Interviewer: The site on the transcriptional repressor YtrA, from Actinomycetota, mixes charged side chains, nonpolar patches and exposed backbone across helices and loops. How does a nanobody satisfy all three? Here are the sequences, each numbered sequentially.

Target: MAELGDWVRVDPHAARPLFDQLRTQIIAGIRDGQLTPGTRLPTVRELAGQINLAVNTVARAYRELEAAGILETRGRFGTFVARSDPADSAMATAAHTYVSTAKALGVGKGQAMRYVEAAFG

Starting nanobody: QVQLQESGGGLVQAGGSLRLSCVASGRPISSFNNVWFRQAPGKERKFVAAIYGGRTNYAESVKGRFTISRDNAKNTVHLQMNSLKPEDTAVYYCHSYEYRLGEDYWGKGTQVTVSS

A model of the two together, with the target as the first chain:
């Protein structure tokens, strides 16, 4: 379980709302390696206690991050840093579409791979 | 630098439809998680719909009425809003998150007003 209280810094006197500061710092923590994909985050109440913020402030940040696919909820097992990279998903979708086209035209794997090689030049 | 520009808002009667668009510049939209949020006056910003990784998610209040989609060739995310209600009145914001850079981006918003 991550200990966000060790590196999250919020400023109640800044112009940006506290939930938005927290949301942005979680994103930064993922970028900087303090939170790795698959890491379990504290519950809303645990984090609120760690960083001395209102429960609703933390909940709002978590909701927005979950909505954007940055965090994912596994029911009663908690909230986790999402494992998916959209670029990887986009490439997998493109490959599936390509393979579906190849199958529809009777193109085998060997020839399908040669088309890909030729497209790279 | 990525910039997001929303369009398609306006005034519409209850029961009507609008189609919002969010055009991204700078980076391919397929490399982002894309989300629509909305904010009514005096209320906190709330999730509406998301599209990423071949999946879509919707807020319960809009399920069955709104559809999010992506046009990669035009680098645009759309929100088709049908059966509009006065409760849908808000500024709608486009949001994008780029996983590899750990960066997010927000548009300036487009107003949707649903009259009864």
């Amino acid at each position: 379980m991550a200990e966000l209280g060790d590196w999250v810094r919020v400023d109640p006197h800044a112009a940006r709302p506290l939930f938005d500061q927290l949301r942005t710092q979680i994103i930064a923590g993922i970028r900087d390696g303090q939170l790795t994909p698959g890491t379990r985050l504290p519950t809303v109440r645990e984090l609120a206690g760690q960083i001395n913020l209102a429960v609703n402030t933390v909940a709002r940040a978590y909701r927005e991050l979950e909505a954007a696919g940055i965090l994912e909820t596994r029911g009663r097992f908690g909230t986790f840093v999402a494992r998916s990279d959209p670029a990887d998903s986009a490439m997998a979708t493109a490959a599936h579409t390509y393979v579906s086209t190849a199958k529809a035209l009777g193109v085998g794997k060997g020839q399908a791979m040669r088309y890909v090689e030729a497209a790279f030049g | 630098q990525v910039q997001l520009q929303e369009s398609g808002g306006g005034l519409v009667q209850a029961g009507g439809s609008l189609r919002l668009s969010c055009v991204a510049s700078g980076r391919p939209i397929s490399s982002f998680n894309n989300v629509w949020f909305r904010q009514a006056p005096g209320k906190e910003r709330k999730f509406v719909a998301a599209i990423y990784g071949g999946r879509t998610n919707y807020a319960e209040s809009v399920k069955g009425r709104f559809t999010i989609s992506r046009d990669n060739a035009k680098n645009t995310v759309h929100l088709q809003m049908n059966s509009l209600k006065p409760e849908d009145t808000a500024v709608y914001y486009c949001h994008s998150y780029e996983y590899r850079l750990g960066e997010d981006y927000w548009g300036k918003g487009t107003q949707v007003t649903v009259s009864s």

Designer: We can examine it swap by swap, comparing each trial with the baseline, the best design so far. The complexes are models, and every binding outcome is a prediction drawn from them, not a measurement.

Interviewer: Begin with N33G and G53R. The binder's N33, in CDR1, contacts target A68 and hydrogen-bonds to its backbone; G53, in CDR2, grazes target S89. Predicted gain, loss or wash?

Designer: A large loss, with no reliable pose. Glycine removes a hydrogen-bonding side chain while arginine adds bulk and charge, and either could be responsible.

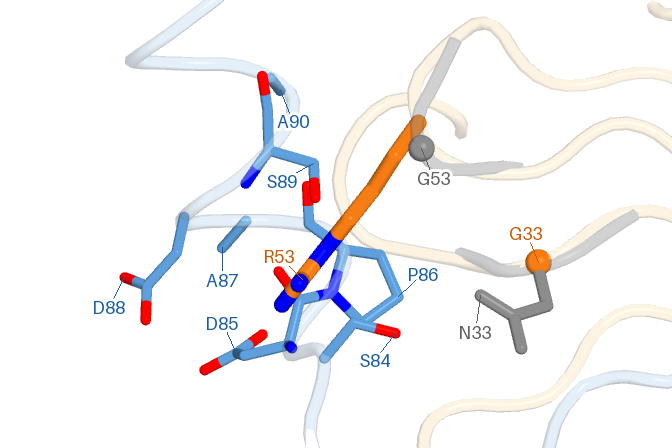
N33G and G53R on the baseline pose near target S84 to A90, with old side chains gray, new ones orange and target residues blue. Only one of the repeated predictions is pictured each time, with dashes for its possible hydrogen bonds; the text follows the consensus of the predictions, so the two can differ.

Interviewer: F32L changes a CDR1 residue that brushes target P86. Would it be expected to outcompete the baseline?

Designer: Plausibly yes, and it becomes the baseline. Leucine still only brushes P86, but binder S31 now meets target A87, while N33 keeps its hydrogen bond and loses its packing against A68. The smaller side chain may let the loop resettle.

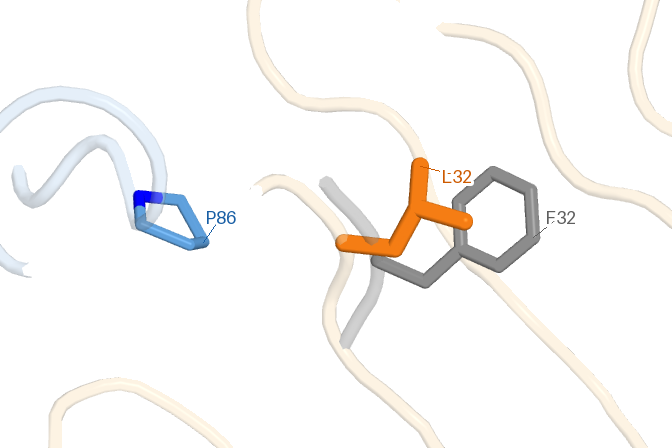
F32L beside target P86.

Interviewer: Y52N replaces a CDR2 tyrosine resting against target A68 and G69. How would you label the predicted effect?

Designer: A large loss, and no dependable complex emerges. Such small target residues leave a flat surface that a ring can cover and a short, polar asparagine probably cannot.

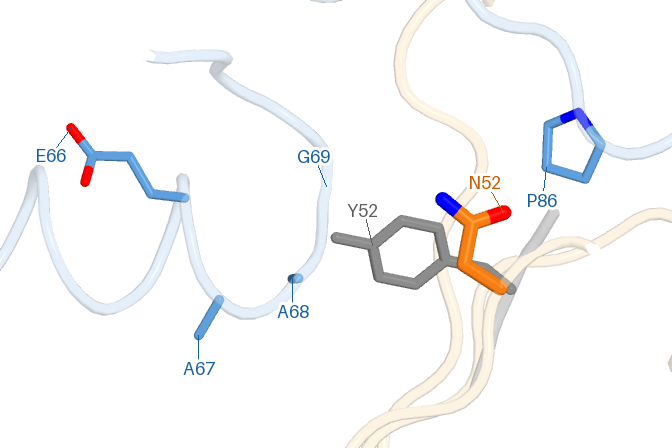
Y52N on the baseline pose, with target E66 to G69 and P86.

Interviewer: In CDR3, D104 forms a salt bridge with target R23 and touches I27. Characterise the modelled effect of D104Y.

Designer: Strongly unfavourable, with no convincing pose. Tyrosine gives up the charge that complements R23, and its ring may crowd the helix.

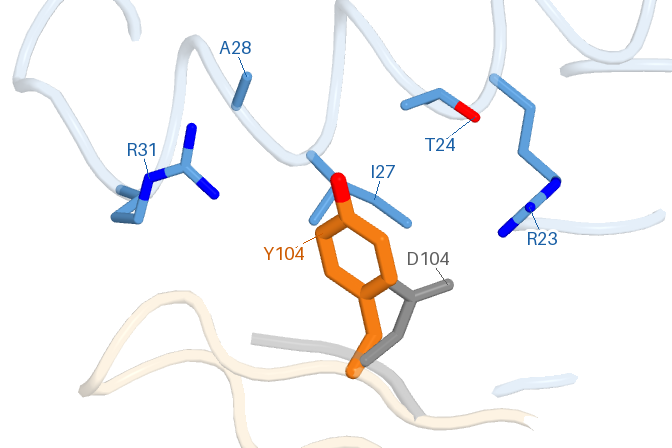
D104Y on the baseline pose, with target R23, I27 and R31.

Interviewer: CDR3's Y99 lies along target R83 to P86 and hydrogen-bonds to the R83 backbone. Is Y99R a computed gain, loss or wash?

Designer: A loss. Arginine keeps the hydrogen bond but not the packing. Binder E44 and N57 find new contacts, yet S31 loses target A87, and framework F37 and R45 lose target E64. The whole binder seems to shift.

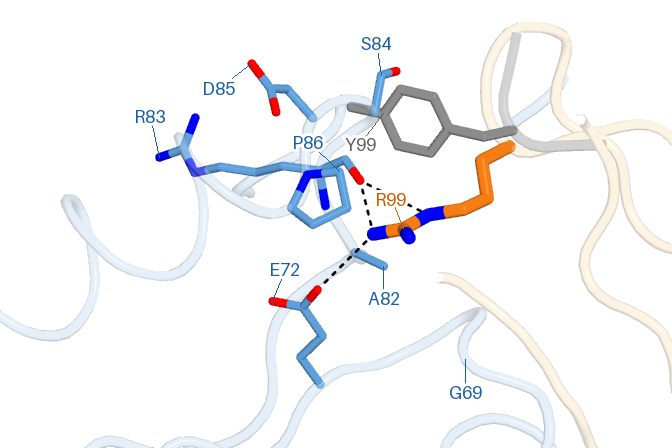
Y99R with target A82 to P86.

Interviewer: Would Y99W, replacing that same tyrosine along the target loop, be predicted to beat the baseline?

Designer: Plausibly not; they look evenly matched, so tyrosine stays. Tryptophan covers target A82 and S84 to P86, and hydrogen-bonds to the S84 backbone instead. One aromatic ring apparently substitutes for the other.

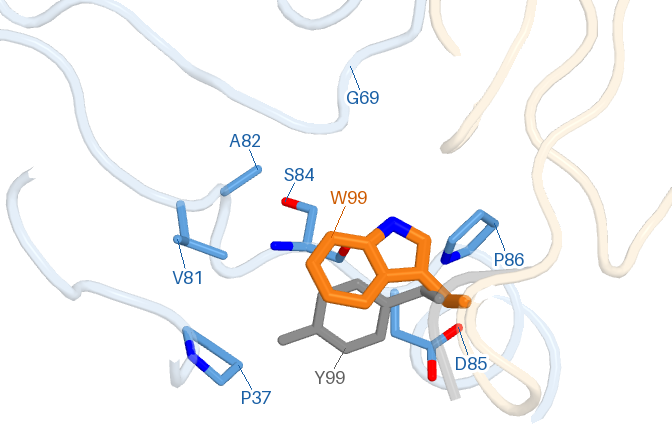
Y99W with target A82 and S84 to P86.

Interviewer: S31V comes with N33D in CDR1. S31 contacts target A87, and N33 bonds to the A68 backbone. What label does the prediction give?

Designer: A large loss, without a trustworthy pose. Aspartate cannot donate a hydrogen bond as asparagine does, and valine adds branching near the target loop. This trial cannot separate the two.

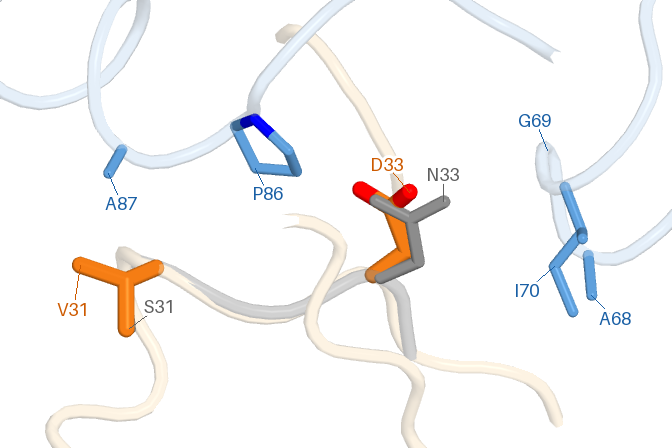
S31V and N33D on the baseline pose, near target A68 and A87.

Interviewer: Back to Y99 and its contacts with target R83 to P86. What is the expected effect of Y99V?

Designer: Strongly unfavourable; the model cannot place the binder with confidence. Valine is short and branches next to the backbone, so it may disturb CDR3's shape as well as giving up contact.

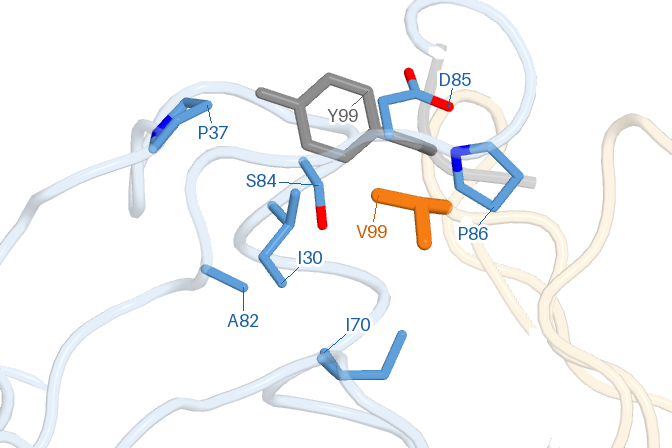
Y99V with target I70 and S84 to P86.

Interviewer: Y97, also in CDR3, leans on target I70. Is Y97S a predicted gain, loss or wash?

Designer: A large loss, with no credible binding arrangement. Serine keeps a hydroxyl but drops the ring, which probably leaves the nonpolar I70 uncovered.

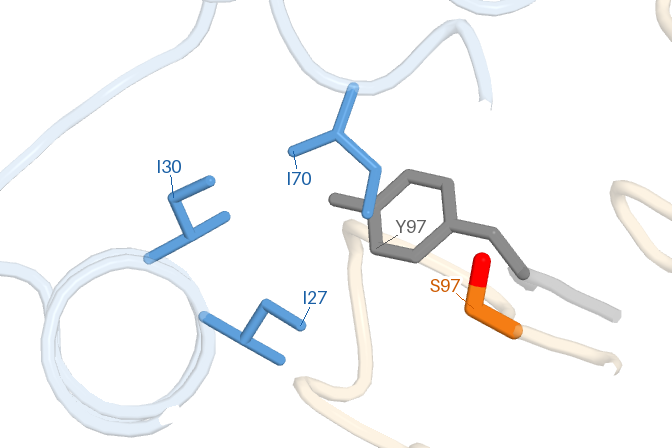
Y97S with target I27, I30 and I70.

Interviewer: D104E lengthens the binder acid that pairs with target R23 and touches I27. Would it outcompete the baseline in the model?

Designer: Plausibly yes, and it is carried forward. Both contacts persist, although binder W106 loses touch with R23. The extra methylene may give the salt bridge a more comfortable geometry.

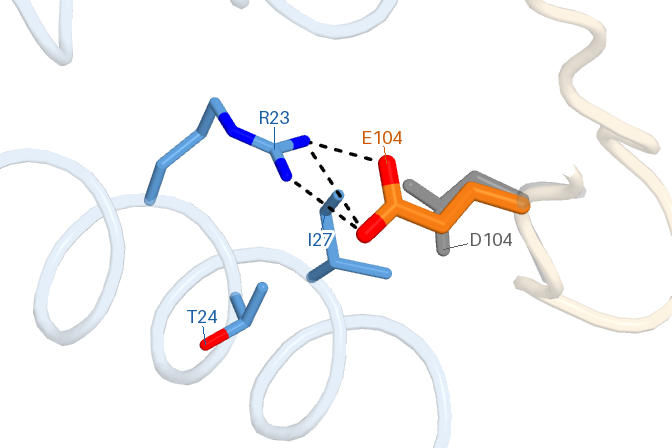
D104E with target R23, T24 and I27.

Interviewer: N33T alters the CDR1 residue that hydrogen-bonds to the backbone of target A68. Is its predicted label gain, loss or neutral?

Designer: Loss. Threonine keeps that bond and even adds packing against A68, so the contacts don't explain it. Asparagine stays.

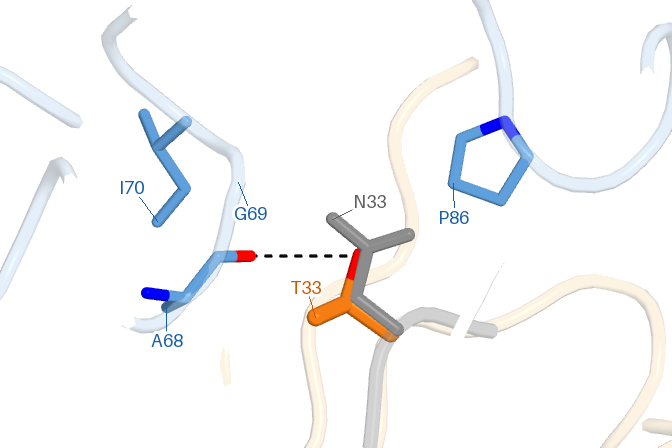
N33T with target A68 to I70 and P86.

Interviewer: G102A and E103R come together in CDR3. G102 skims target I27 and R31, while E103 forms a salt bridge with R31. Characterise the computed effect.

Designer: Favourable, and both join the baseline. A102 nestles against target I30 and R31, and its backbone hydrogen-bonds to R31. R103 lies against R31 too, despite their like charges. The closer fit may outweigh the lost salt bridge, but neither swap can take the credit alone.

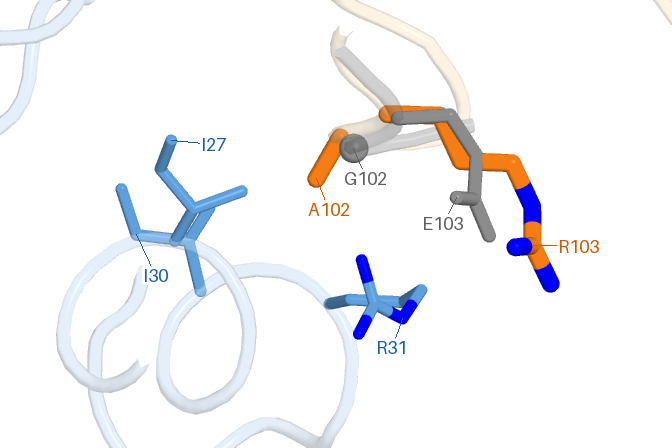
G102A and E103R with target I27, I30 and R31.

Interviewer: In this baseline, the binder's S31 only grazes target P86 and A87. Is S31A a modelled gain, loss or wash?

Designer: A wash, so serine stays. Alanine makes the same faint contacts, suggesting that the hydroxyl contributes little.

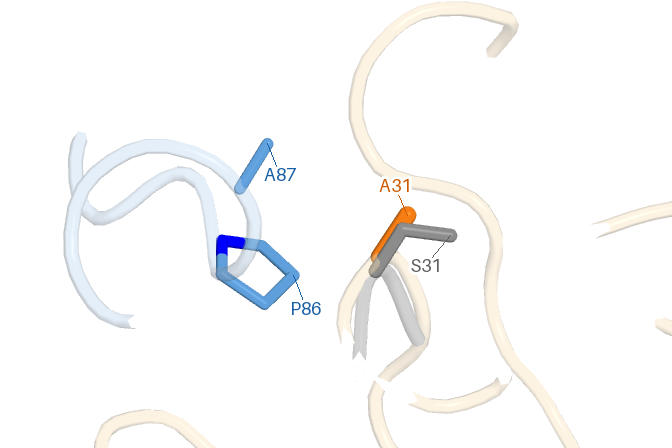
S31A with target P86 and A87.

Interviewer: Y99 still runs along target R83 to P86, bonded to the R83 backbone. Would Y99P be expected to outcompete it?

Designer: Plausibly not; they look about level, and tyrosine stays. Yet proline merely grazes S84, and binder R100 loses its salt bridge with target D85. Contacts don't account for the tie. Perhaps proline's rigidity supports CDR3 in a way valine and arginine did not on an earlier baseline.

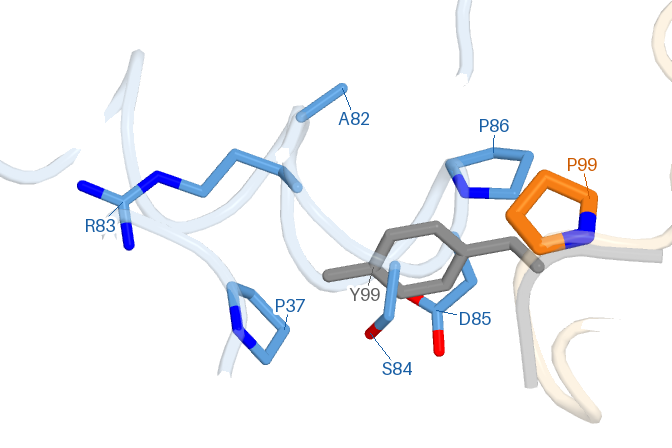
Y99P with target A82 to P86.

Interviewer: Y97E puts an acid in place of the binder ring against target I70. How is it labelled in the prediction?

Designer: A large loss, with no settled pose. A charge beside that nonpolar patch is probably costly. Together with serine, it suggests this position needs hydrophobic bulk.

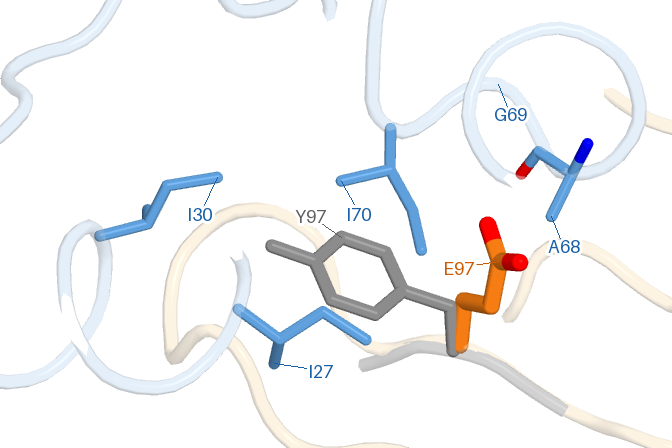
Y97E on the baseline pose, with target I27, I30 and I70.

Interviewer: Take Y52M with E104V. The binder's Y52 covers target A68 and G69 and now hydrogen-bonds to the backbone of E66, A67 and G69. E104 pairs with target R23 and touches I27. What effect is predicted?

Designer: Strongly unfavourable, and the pose is uncertain. Methionine lacks the ring and hydroxyl, and valine lacks the charge. Either could suffice, given the earlier losses at both positions.

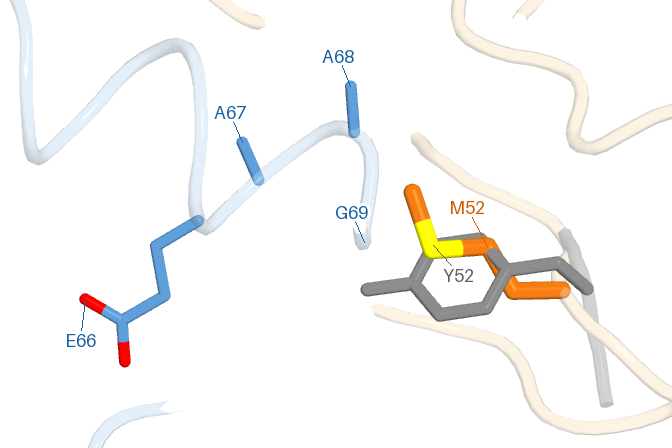
Y52M on the baseline pose, with target E66 to G69.

Interviewer: Y99W is paired with R100I in CDR3. Y99 lines target R83 to P86, and R100 forms salt bridges with target D85 and D88. Expected gain, loss or wash?

Designer: A loss. W99 contacts just S84 and D85, without a backbone hydrogen bond, while I100 only brushes D88 and A92. Tryptophan alone was neutral on an earlier baseline, which points toward the lost arginine without proving it.

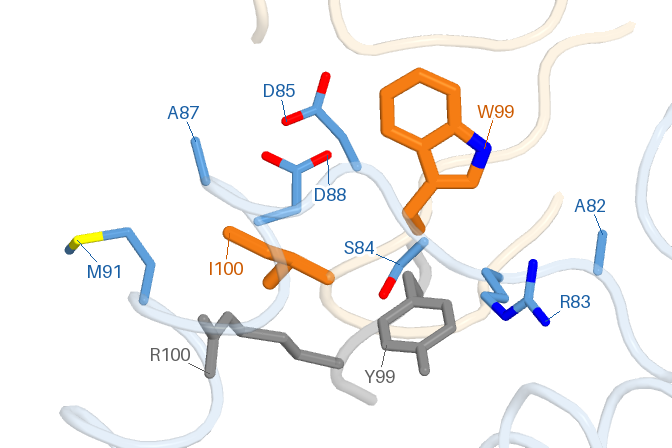
Y99W and R100I with target S84, D85 and D88.

Interviewer: Which design comes out best overall?

Designer: The one carrying F32L, G102A, E103R and D104E. It is predicted to bind far better than the start, with a confidently modelled interface.

Final nanobody: QVQLQESGGGLVQAGGSLRLSCVASGRPISSLNNVWFRQAPGKERKFVAAIYGGRTNYAESVKGRFTISRDNAKNTVHLQMNSLKPEDTAVYYCHSYEYRLAREYWGKGTQVTVSS

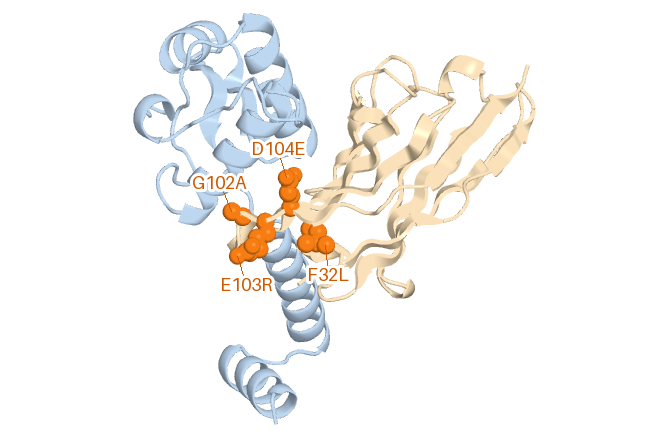
The whole final complex, with the target pale blue, the binder pale orange and side chains that differ from the start as orange spheres.

Interviewer: So what does this target want from a binder?

Designer: The predictions favour tyrosine at binder position 52, covering target A68 and G69 and bonding to nearby backbone, and tyrosine at 97 against target I70. They favour an acid at 104 facing target R23, preferably glutamate, and asparagine at 33 for the A68 backbone.

Leucine is preferred to phenylalanine at binder 32, and A102 with R103 is favoured as a pair beside target I30 and R31. Binder R100, facing target D85 and D88, looks worth keeping. The framework contributes too, though no trial changes it: V35 and F47 meet target A68 and A67, F37 meets E64, E44 pairs with R60, and R45 with D20 and E64.

There is latitude at binder 31 for serine or alanine, and at 99 for tyrosine, tryptophan or proline, though not valine or arginine. Above all, the predictions argue against trading the rings at 52 and 97 for smaller polar side chains, or removing the negative charge at 104.